# A helical minibinder against a Parcubacteria receiver domain

The target was a cyclic-phosphate processing Receiver domain-containing protein from the Parcubacteria group, possibly a single domain of the full protein.

Target sequence: MKIFLDDQAWGDVREARVPRGWRVAVNFAEFKALIEESYETGDKVEAISFDNDLGEGSGELIEGVEIMKWLSERYPEIFRPEVEITVHSENVEAKRNMLGKIKFWQERVDELIAAKDRPDPWNELKVK

The site was mostly helical. It included the target's Lys69, Glu73, Phe104 and Trp105, the Arg118–Asp120 loop, and the stretch from Pro121 onward. The binder was a 64-residue miniprotein that faced this site with helices 1 and 2.

Starting binder: NEEEDLEILKRLIELAEMADERYEETGDNRWFEAYWLLRIAARFFYAGDATREEALELIKEVEQ

Predicted starting complex, target first:
Amino acid sequence: MKIFLDDQAWGDVREARVPRGWRVAVNFAEFKALIEESYETGDKVEAISFDNDLGEGSGELIEGVEIMKWLSERYPEIFRPEVEITVHSENVEAKRNMLGKIKFWQERVDELIAAKDRPDPWNELKVK
Amino acid sequence: NEEEDLEILKRLIELAEMADERYEETGDNRWFEAYWLLRIAARFFYAGDATREEALELIKEVEQ
């Protein structure tokens, strides 16, 4: 399974933006559904291409940071080196920032996987 | 003792919340990385798989 995450990939724009044979998610809910389908069917994620603006300053676009939090908590194995993770952007700075986050998790993927096996105190203590 | 461990754990979580806020304010990936390191450290410490010294060292590094 190859996933193209882009909130602008609609109608005629989809054909111009999305590589052939890739699945499209235009929001967090659709992205979650594709990842869950991958695990349920055994169609392993081979590649993800992220939008360049993953929640850097927009309330409605905060989904990018939430997607990465969700992946790191639920499916940290997505950051293993066999998964090709790219950012499709013409904004050089935003692309570089996003690639920096991805690289951080790829370098620490074993720690992320190990942390997943441990209880998360965040929700218990943050509520206070 | 258990009270000391709870205080260290609370401090790790407080610093992670602060790092998340500073990331939102600045867009600086250094705060993004601190958030995740603190969240990971909190899980390991809560599970008994990190020492007080290791947790306190990370706290000191972030507070700088």

All structures and binding outcomes here were computed, and none was measured. Each trial mutated the best binder so far, called the working design.

## Helix 2 and the target's Arg118 loop

Trial 1. Swapping in Y46F left a weaker predicted binder. On helix 2, Tyr46 had rested on the target's Pro119 and Pro121. Phenylalanine, lacking only the hydroxyl, kept both and added target Glu124, while binder Tyr35 lost touch with target Trp122. These small shifts did not clearly explain the loss.

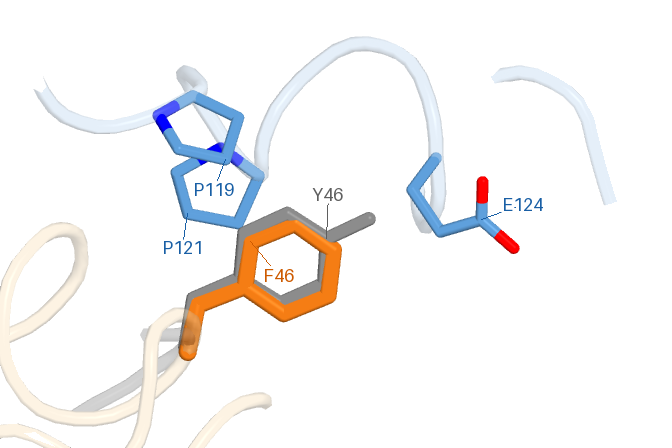
Y46F beside target Pro119, Pro121 and Glu124, with the old side chain gray, the new one orange and target residues blue. Here and below, any dashes link polar atoms that lie close in one sampled model; the text follows the consensus of the predictions, so the two can differ.

Trial 2. With E33L+L37G introduced, the binder was predicted to bind far less readily. Glu33 and Leu37 had both lain against target Phe104, with Leu37 also reaching Arg108. The mutant could not be placed reliably on the target. Glycine removes a side chain and tends to destabilize helices, a plausible cause, though neither mutation was tested alone.

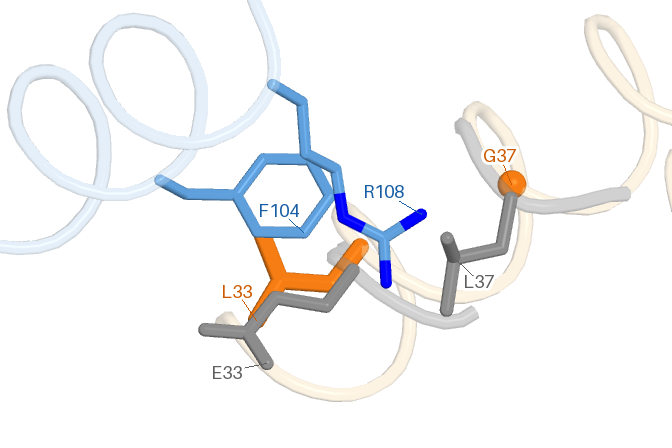
E33L+L37G with target Phe104 and Arg108.

Trial 3. With F44Y, the modelled hold on the target loosened. Phe44 had covered the target's Ala114, Ala115 and Arg118. Tyrosine gained a hydrogen bond to the backbone of target Glu111 but lost Ala114, suggesting that nonpolar fit mattered more here than an extra polar contact.

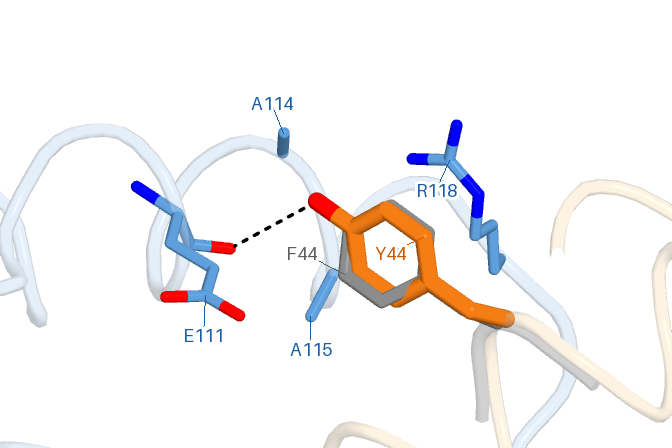
F44Y with target Glu111, Ala114, Ala115 and Arg118.

Trial 4. R39I+A47Q was a large loss for predicted binding. Arg39 had formed salt bridges with target Glu73 and Asp120 and leaned on Trp122; isoleucine kept only Trp122. Gln47 retained alanine's contact with target Arg118 and added Pro119. Giving up the salt bridges with no new packing at position 39 may have been costly, but the pair was not separated.

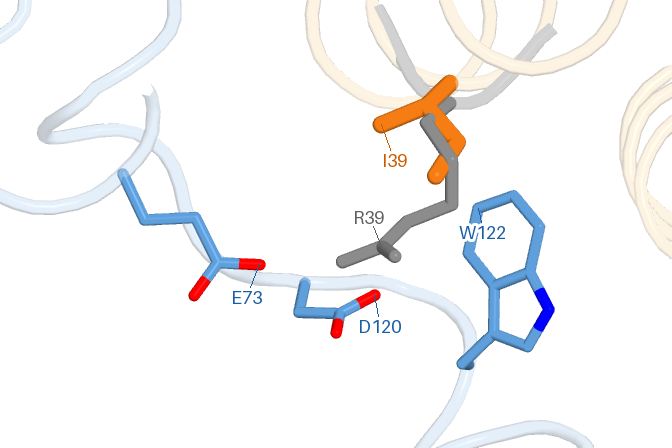
R39I with target Glu73, Asp120 and Trp122.

Trial 5. Given D49N, computed binding dropped. In the loop after helix 2, Asp49 had packed against target Arg118 and formed a salt bridge with it. Asparagine, similar in size but neutral, made only a hydrogen bond, so the negative charge probably mattered.

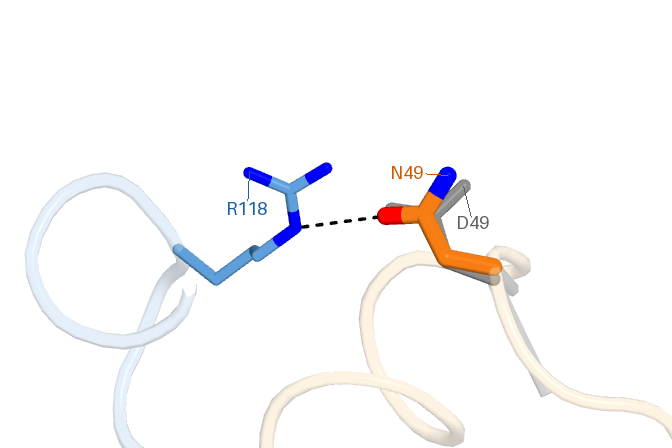
D49N with target Arg118.

Trial 6. Swapping in K10V+F44V produced a much weaker binder in the model. On helix 1, position 10 merely grazed target Leu125 with either residue. Val44 still met target Arg118 but no longer reached Ala114 or Ala115, making the loss of the ring the likelier cause.

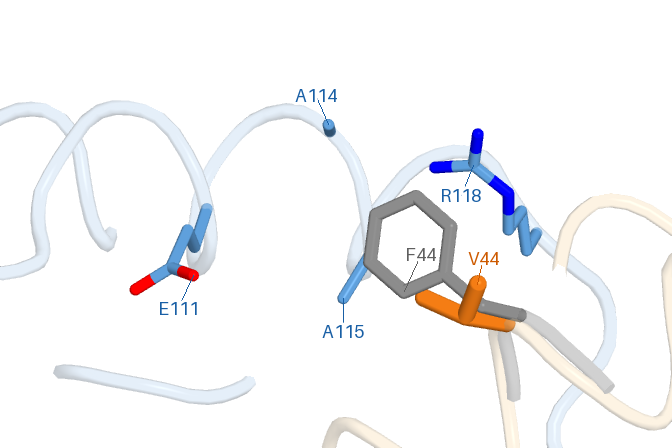
F44V with target Glu111, Ala114, Ala115 and Arg118.

Trial 7. Carrying R43Q+F44L, the binder was expected to engage the target far less readily. Arg43 had hydrogen-bonded to the backbone of target Ala115 and Arg118 and formed a salt bridge with Asp120. Gln43 only packed against target Ala115 and Pro121, and Leu44 made no stable contact. Either loss could have contributed. The starting binder remained the working design.

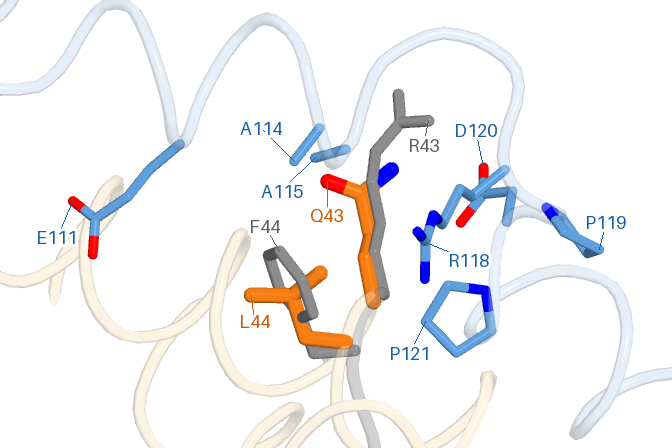
R43Q+F44L with target Ala114, Ala115, Arg118, Asp120 and Pro121.

## The middle of the interface and the helix 1 flank

Trial 8. With E24R+R39W, the predicted hold tightened. On helix 1, Glu24 had no lasting partner, whereas arginine touched target Val65 and formed a salt bridge with Glu66, despite lying near the like-charged Lys69. Trp39 gave up arginine's salt bridges but spread across target Glu73, Leu112, Ala115, Lys116 and Trp122. Its broad ring may have filled space that isoleucine could not, though the gain belonged to the pair. Both mutations entered the working design.

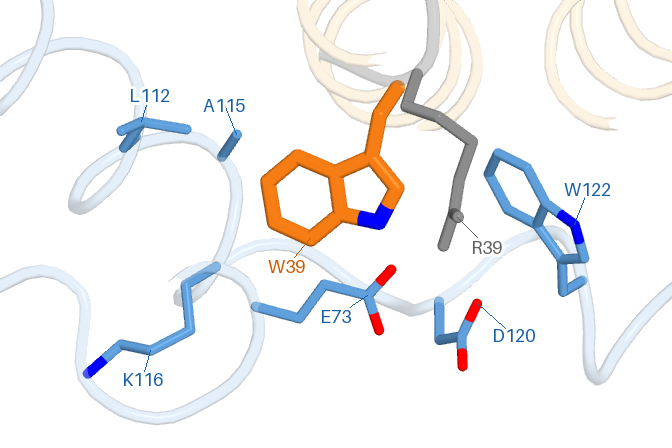
R39W with target Glu73, Leu112, Ala115, Lys116, Asp120 and Trp122.

Trial 9. Y23D+L37K was essentially a non-event for computed binding. Tyr23 had packed against target Val65 and Lys101 and hydrogen-bonded to the lysine, which aspartate only brushed. Lys37 lost leucine's contacts with target Phe104 and Arg108. The contacts did not explain why these losses cost so little, and the pair was not kept.

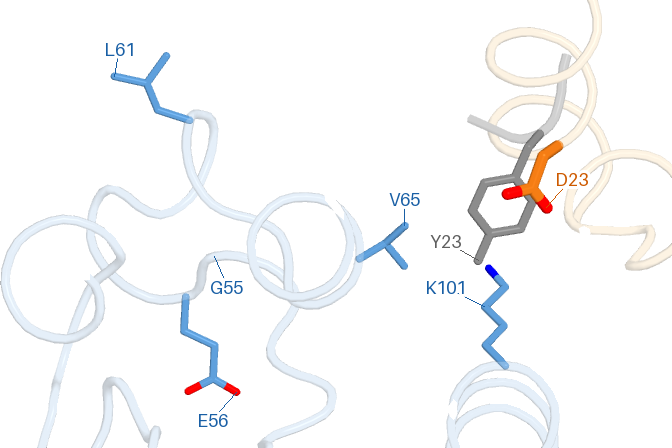
Y23D with target Val65 and Lys101.

Trial 10. Given E17N, predicted binding rose. On helix 1, both the glutamate and the shorter, neutral asparagine hydrogen-bonded to target Trp122. Binder Tyr23 and Asn29 lost their hydrogen bonds to target Lys101, so the contacts offered no clear reason for the gain. E17N was carried forward.

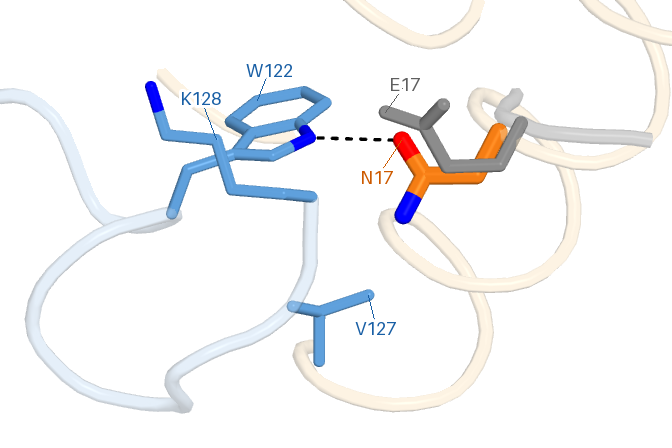
E17N with target Trp122, Val127 and Lys128.

Trial 11. Swapping in Y23D+L37K+D49E left the binder weaker by prediction. Asp23 again barely reached target Lys101. Lys37 touched target Phe104 but sat near Arg108, where like charges could repel. Glu49 preserved the salt bridge to target Arg118, while binder Tyr46 lost a hydrogen bond to target Glu124. Because the working design had changed since trial 9, D49E could not be singled out.

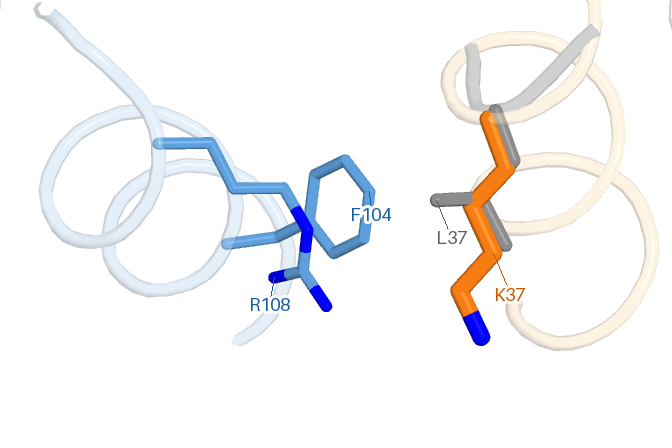
L37K with target Phe104 and Arg108.

## Around the target's Phe104 and Trp105

Trial 12. Bearing W36I+L37K, the binder bound less readily in the calculation. On helix 2, Trp36 had spanned target Lys69, Ser72, Glu73, Phe104, Trp105 and Leu112, while isoleucine touched only Phe104. Lys37 again approached target Arg108. Reduced packing, charge repulsion or both might have been responsible.

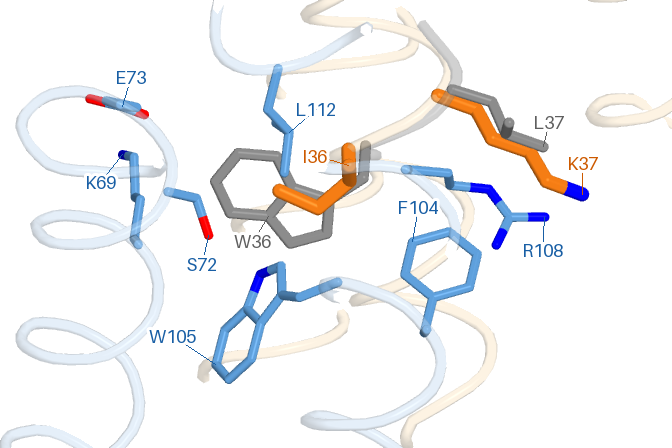
W36I+L37K with target Lys69, Ser72, Glu73, Phe104, Trp105, Arg108 and Leu112.

Trial 13. With K10L+Y23D+W36I, the computed hold grew tighter. Leu10 only skimmed target Leu125, where lysine had packed, and Val127. This time Asp23 replaced tyrosine's packing with salt bridges to target Lys69 and Lys101. The smaller Ile36 kept target Phe104 and Trp105, and binder Gly27 and Asn29 gained hydrogen bonds to target Asn97. A shorter side chain at 36 may have let this polar edge settle closer, but no mutation was isolated. All three joined the working design.

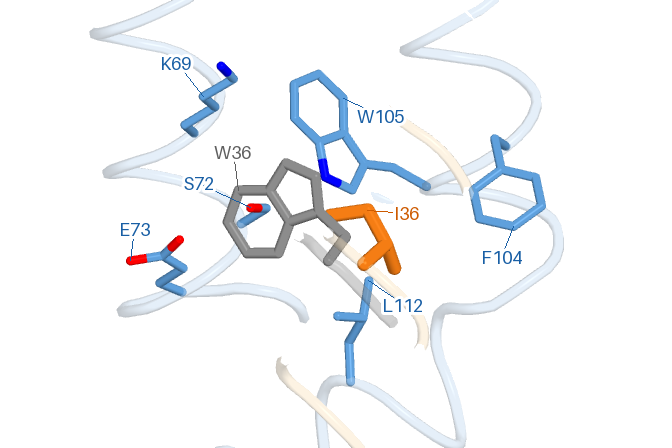
W36I with target Lys69, Ser72, Glu73, Phe104, Trp105 and Leu112.

Trial 14. N17L+D20R+L37W came out as a heavy loss for modelled binding. Asn17 had by now been hydrogen-bonding to target Trp122 and the Lys128 backbone, which a leucine side chain cannot do. Arg20 reversed the charge of Asp20 and lost its salt bridge to target Lys69. Trp37 kept target Phe104 and added Arg108. The lost polar contacts seemed the likeliest explanation.

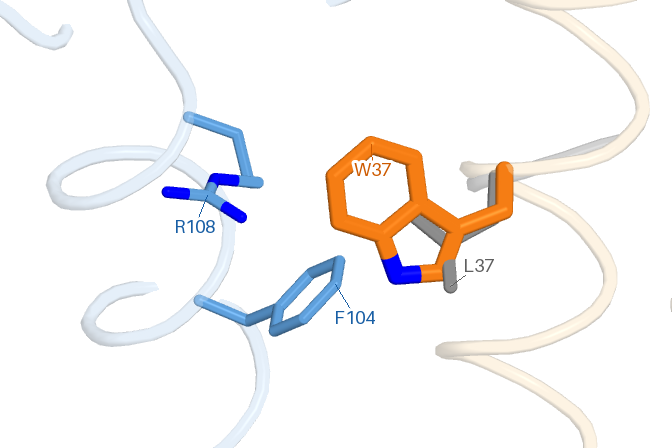
L37W with target Phe104 and Arg108.

## The target's Pro121 region and the Asn97 edge

Trial 15. Given L9I, predicted binding stayed about level. Both isomers packed from helix 1 against target Pro121 and Leu125, suggesting that this nonpolar patch accepted either shape. Leu9 was retained.

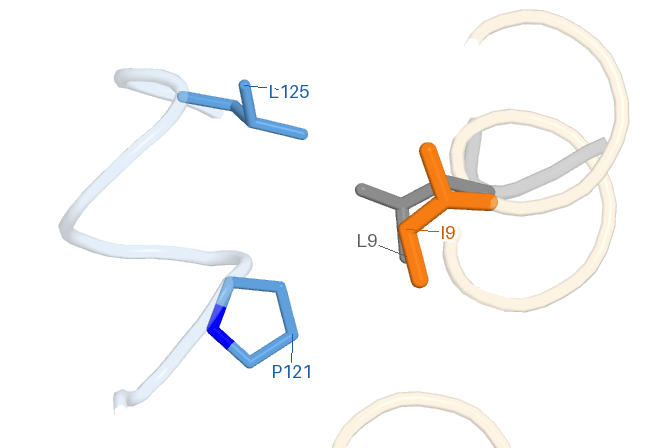
L9I with target Pro121 and Leu125.

Trial 16. Swapping in R43L gave a weaker predicted binder. Arg43 had hydrogen-bonded to the backbone of target Ala115, Lys116 and Arg118 while pairing with Asp120. Leucine packed against target Ala115, Pro121 and Trp122 but made no polar contact. As a lone mutation, it supported the inference that this loop favored arginine's charged, hydrogen-donating tip.

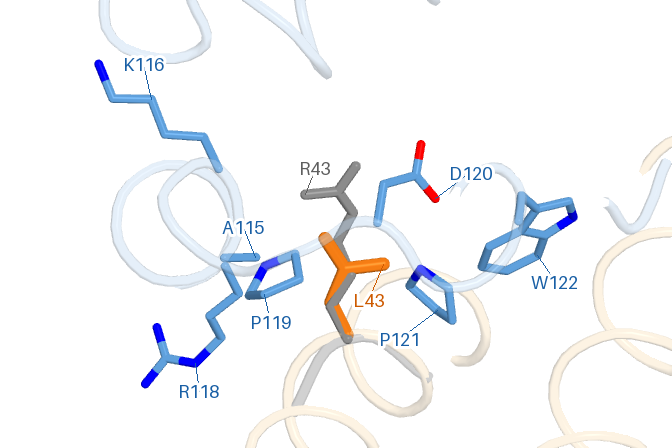
R43L with target Ala115, Lys116, Arg118, Asp120, Pro121 and Trp122.

Trial 17. With N17Q+G27F+F32L in place, the binder was predicted to bind much less readily. The longer Gln17 lost asparagine's hydrogen bonds and hardly met target Trp122. In the loop between helices 1 and 2, Phe27 kept glycine's backbone hydrogen bond to target Asn97 and added packing, though replacing a loop glycine can cause strain. Leu32 kept target Lys101 and Trp105 but lost phenylalanine's contacts with Lys69 and Phe104. Any of the three could have contributed.

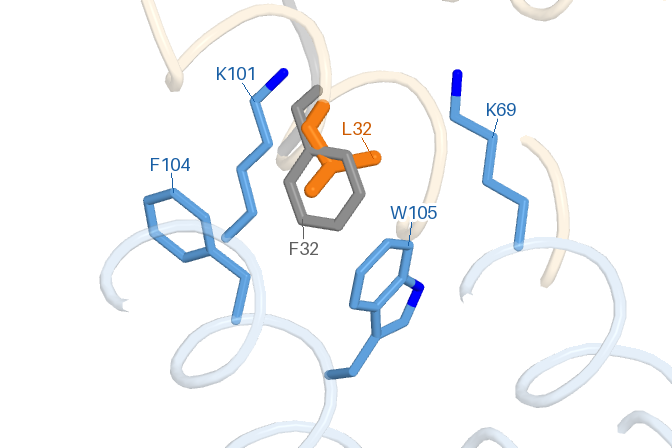
F32L with target Lys69, Lys101, Phe104 and Trp105.

## The whole interface

The best design came from trial 13 and carried K10L+E17N+Y23D+E24R+W36I+R39W. It was predicted to bind far better than the starting binder, and its interface was modelled with confidence.

Final binder: NEEEDLEILLRLIELANMADERDRETGDNRWFEAYILLWIAARFFYAGDATREEALELIKEVEQ

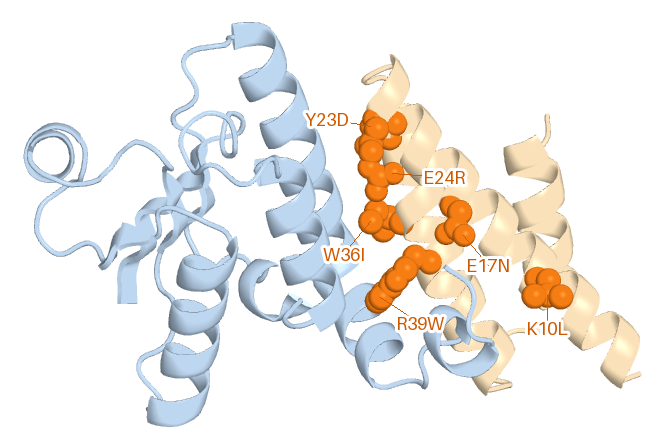
The final complex, with the target pale blue, the binder pale orange and side chains that differ from the start as orange spheres.

The predictions favored a nonpolar center bordered by matched polar groups. The clearest evidence, from single mutations, was for binder Arg43 against the target's Asp120 and nearby backbone, Phe44 over target Ala114 and Ala115, and a negative charge at 49 facing target Arg118. Tyrosine was preferred to phenylalanine at 46, and asparagine to glutamate at 17 beside target Trp122. Leucine and isoleucine served about equally at 9.

Less certainly, since they were only changed in combination, the predictions favored binder Trp39 among target Leu112, Ala115 and Trp122, and Phe32 and Ile36 against target Phe104 and Trp105. They also favored acidic residues at 20 and 23 near target Lys69 and Lys101, and Arg24 facing target Glu66.

Designs fared worse in the predictions when they lost the arginine at 43, shrank or hydroxylated the ring at 44, or neutralized 49. Glycine at 37, lysine there beside target Arg108, arginine at 20, and leucine or glutamine at 17 also called for caution, though each appeared only alongside other mutations.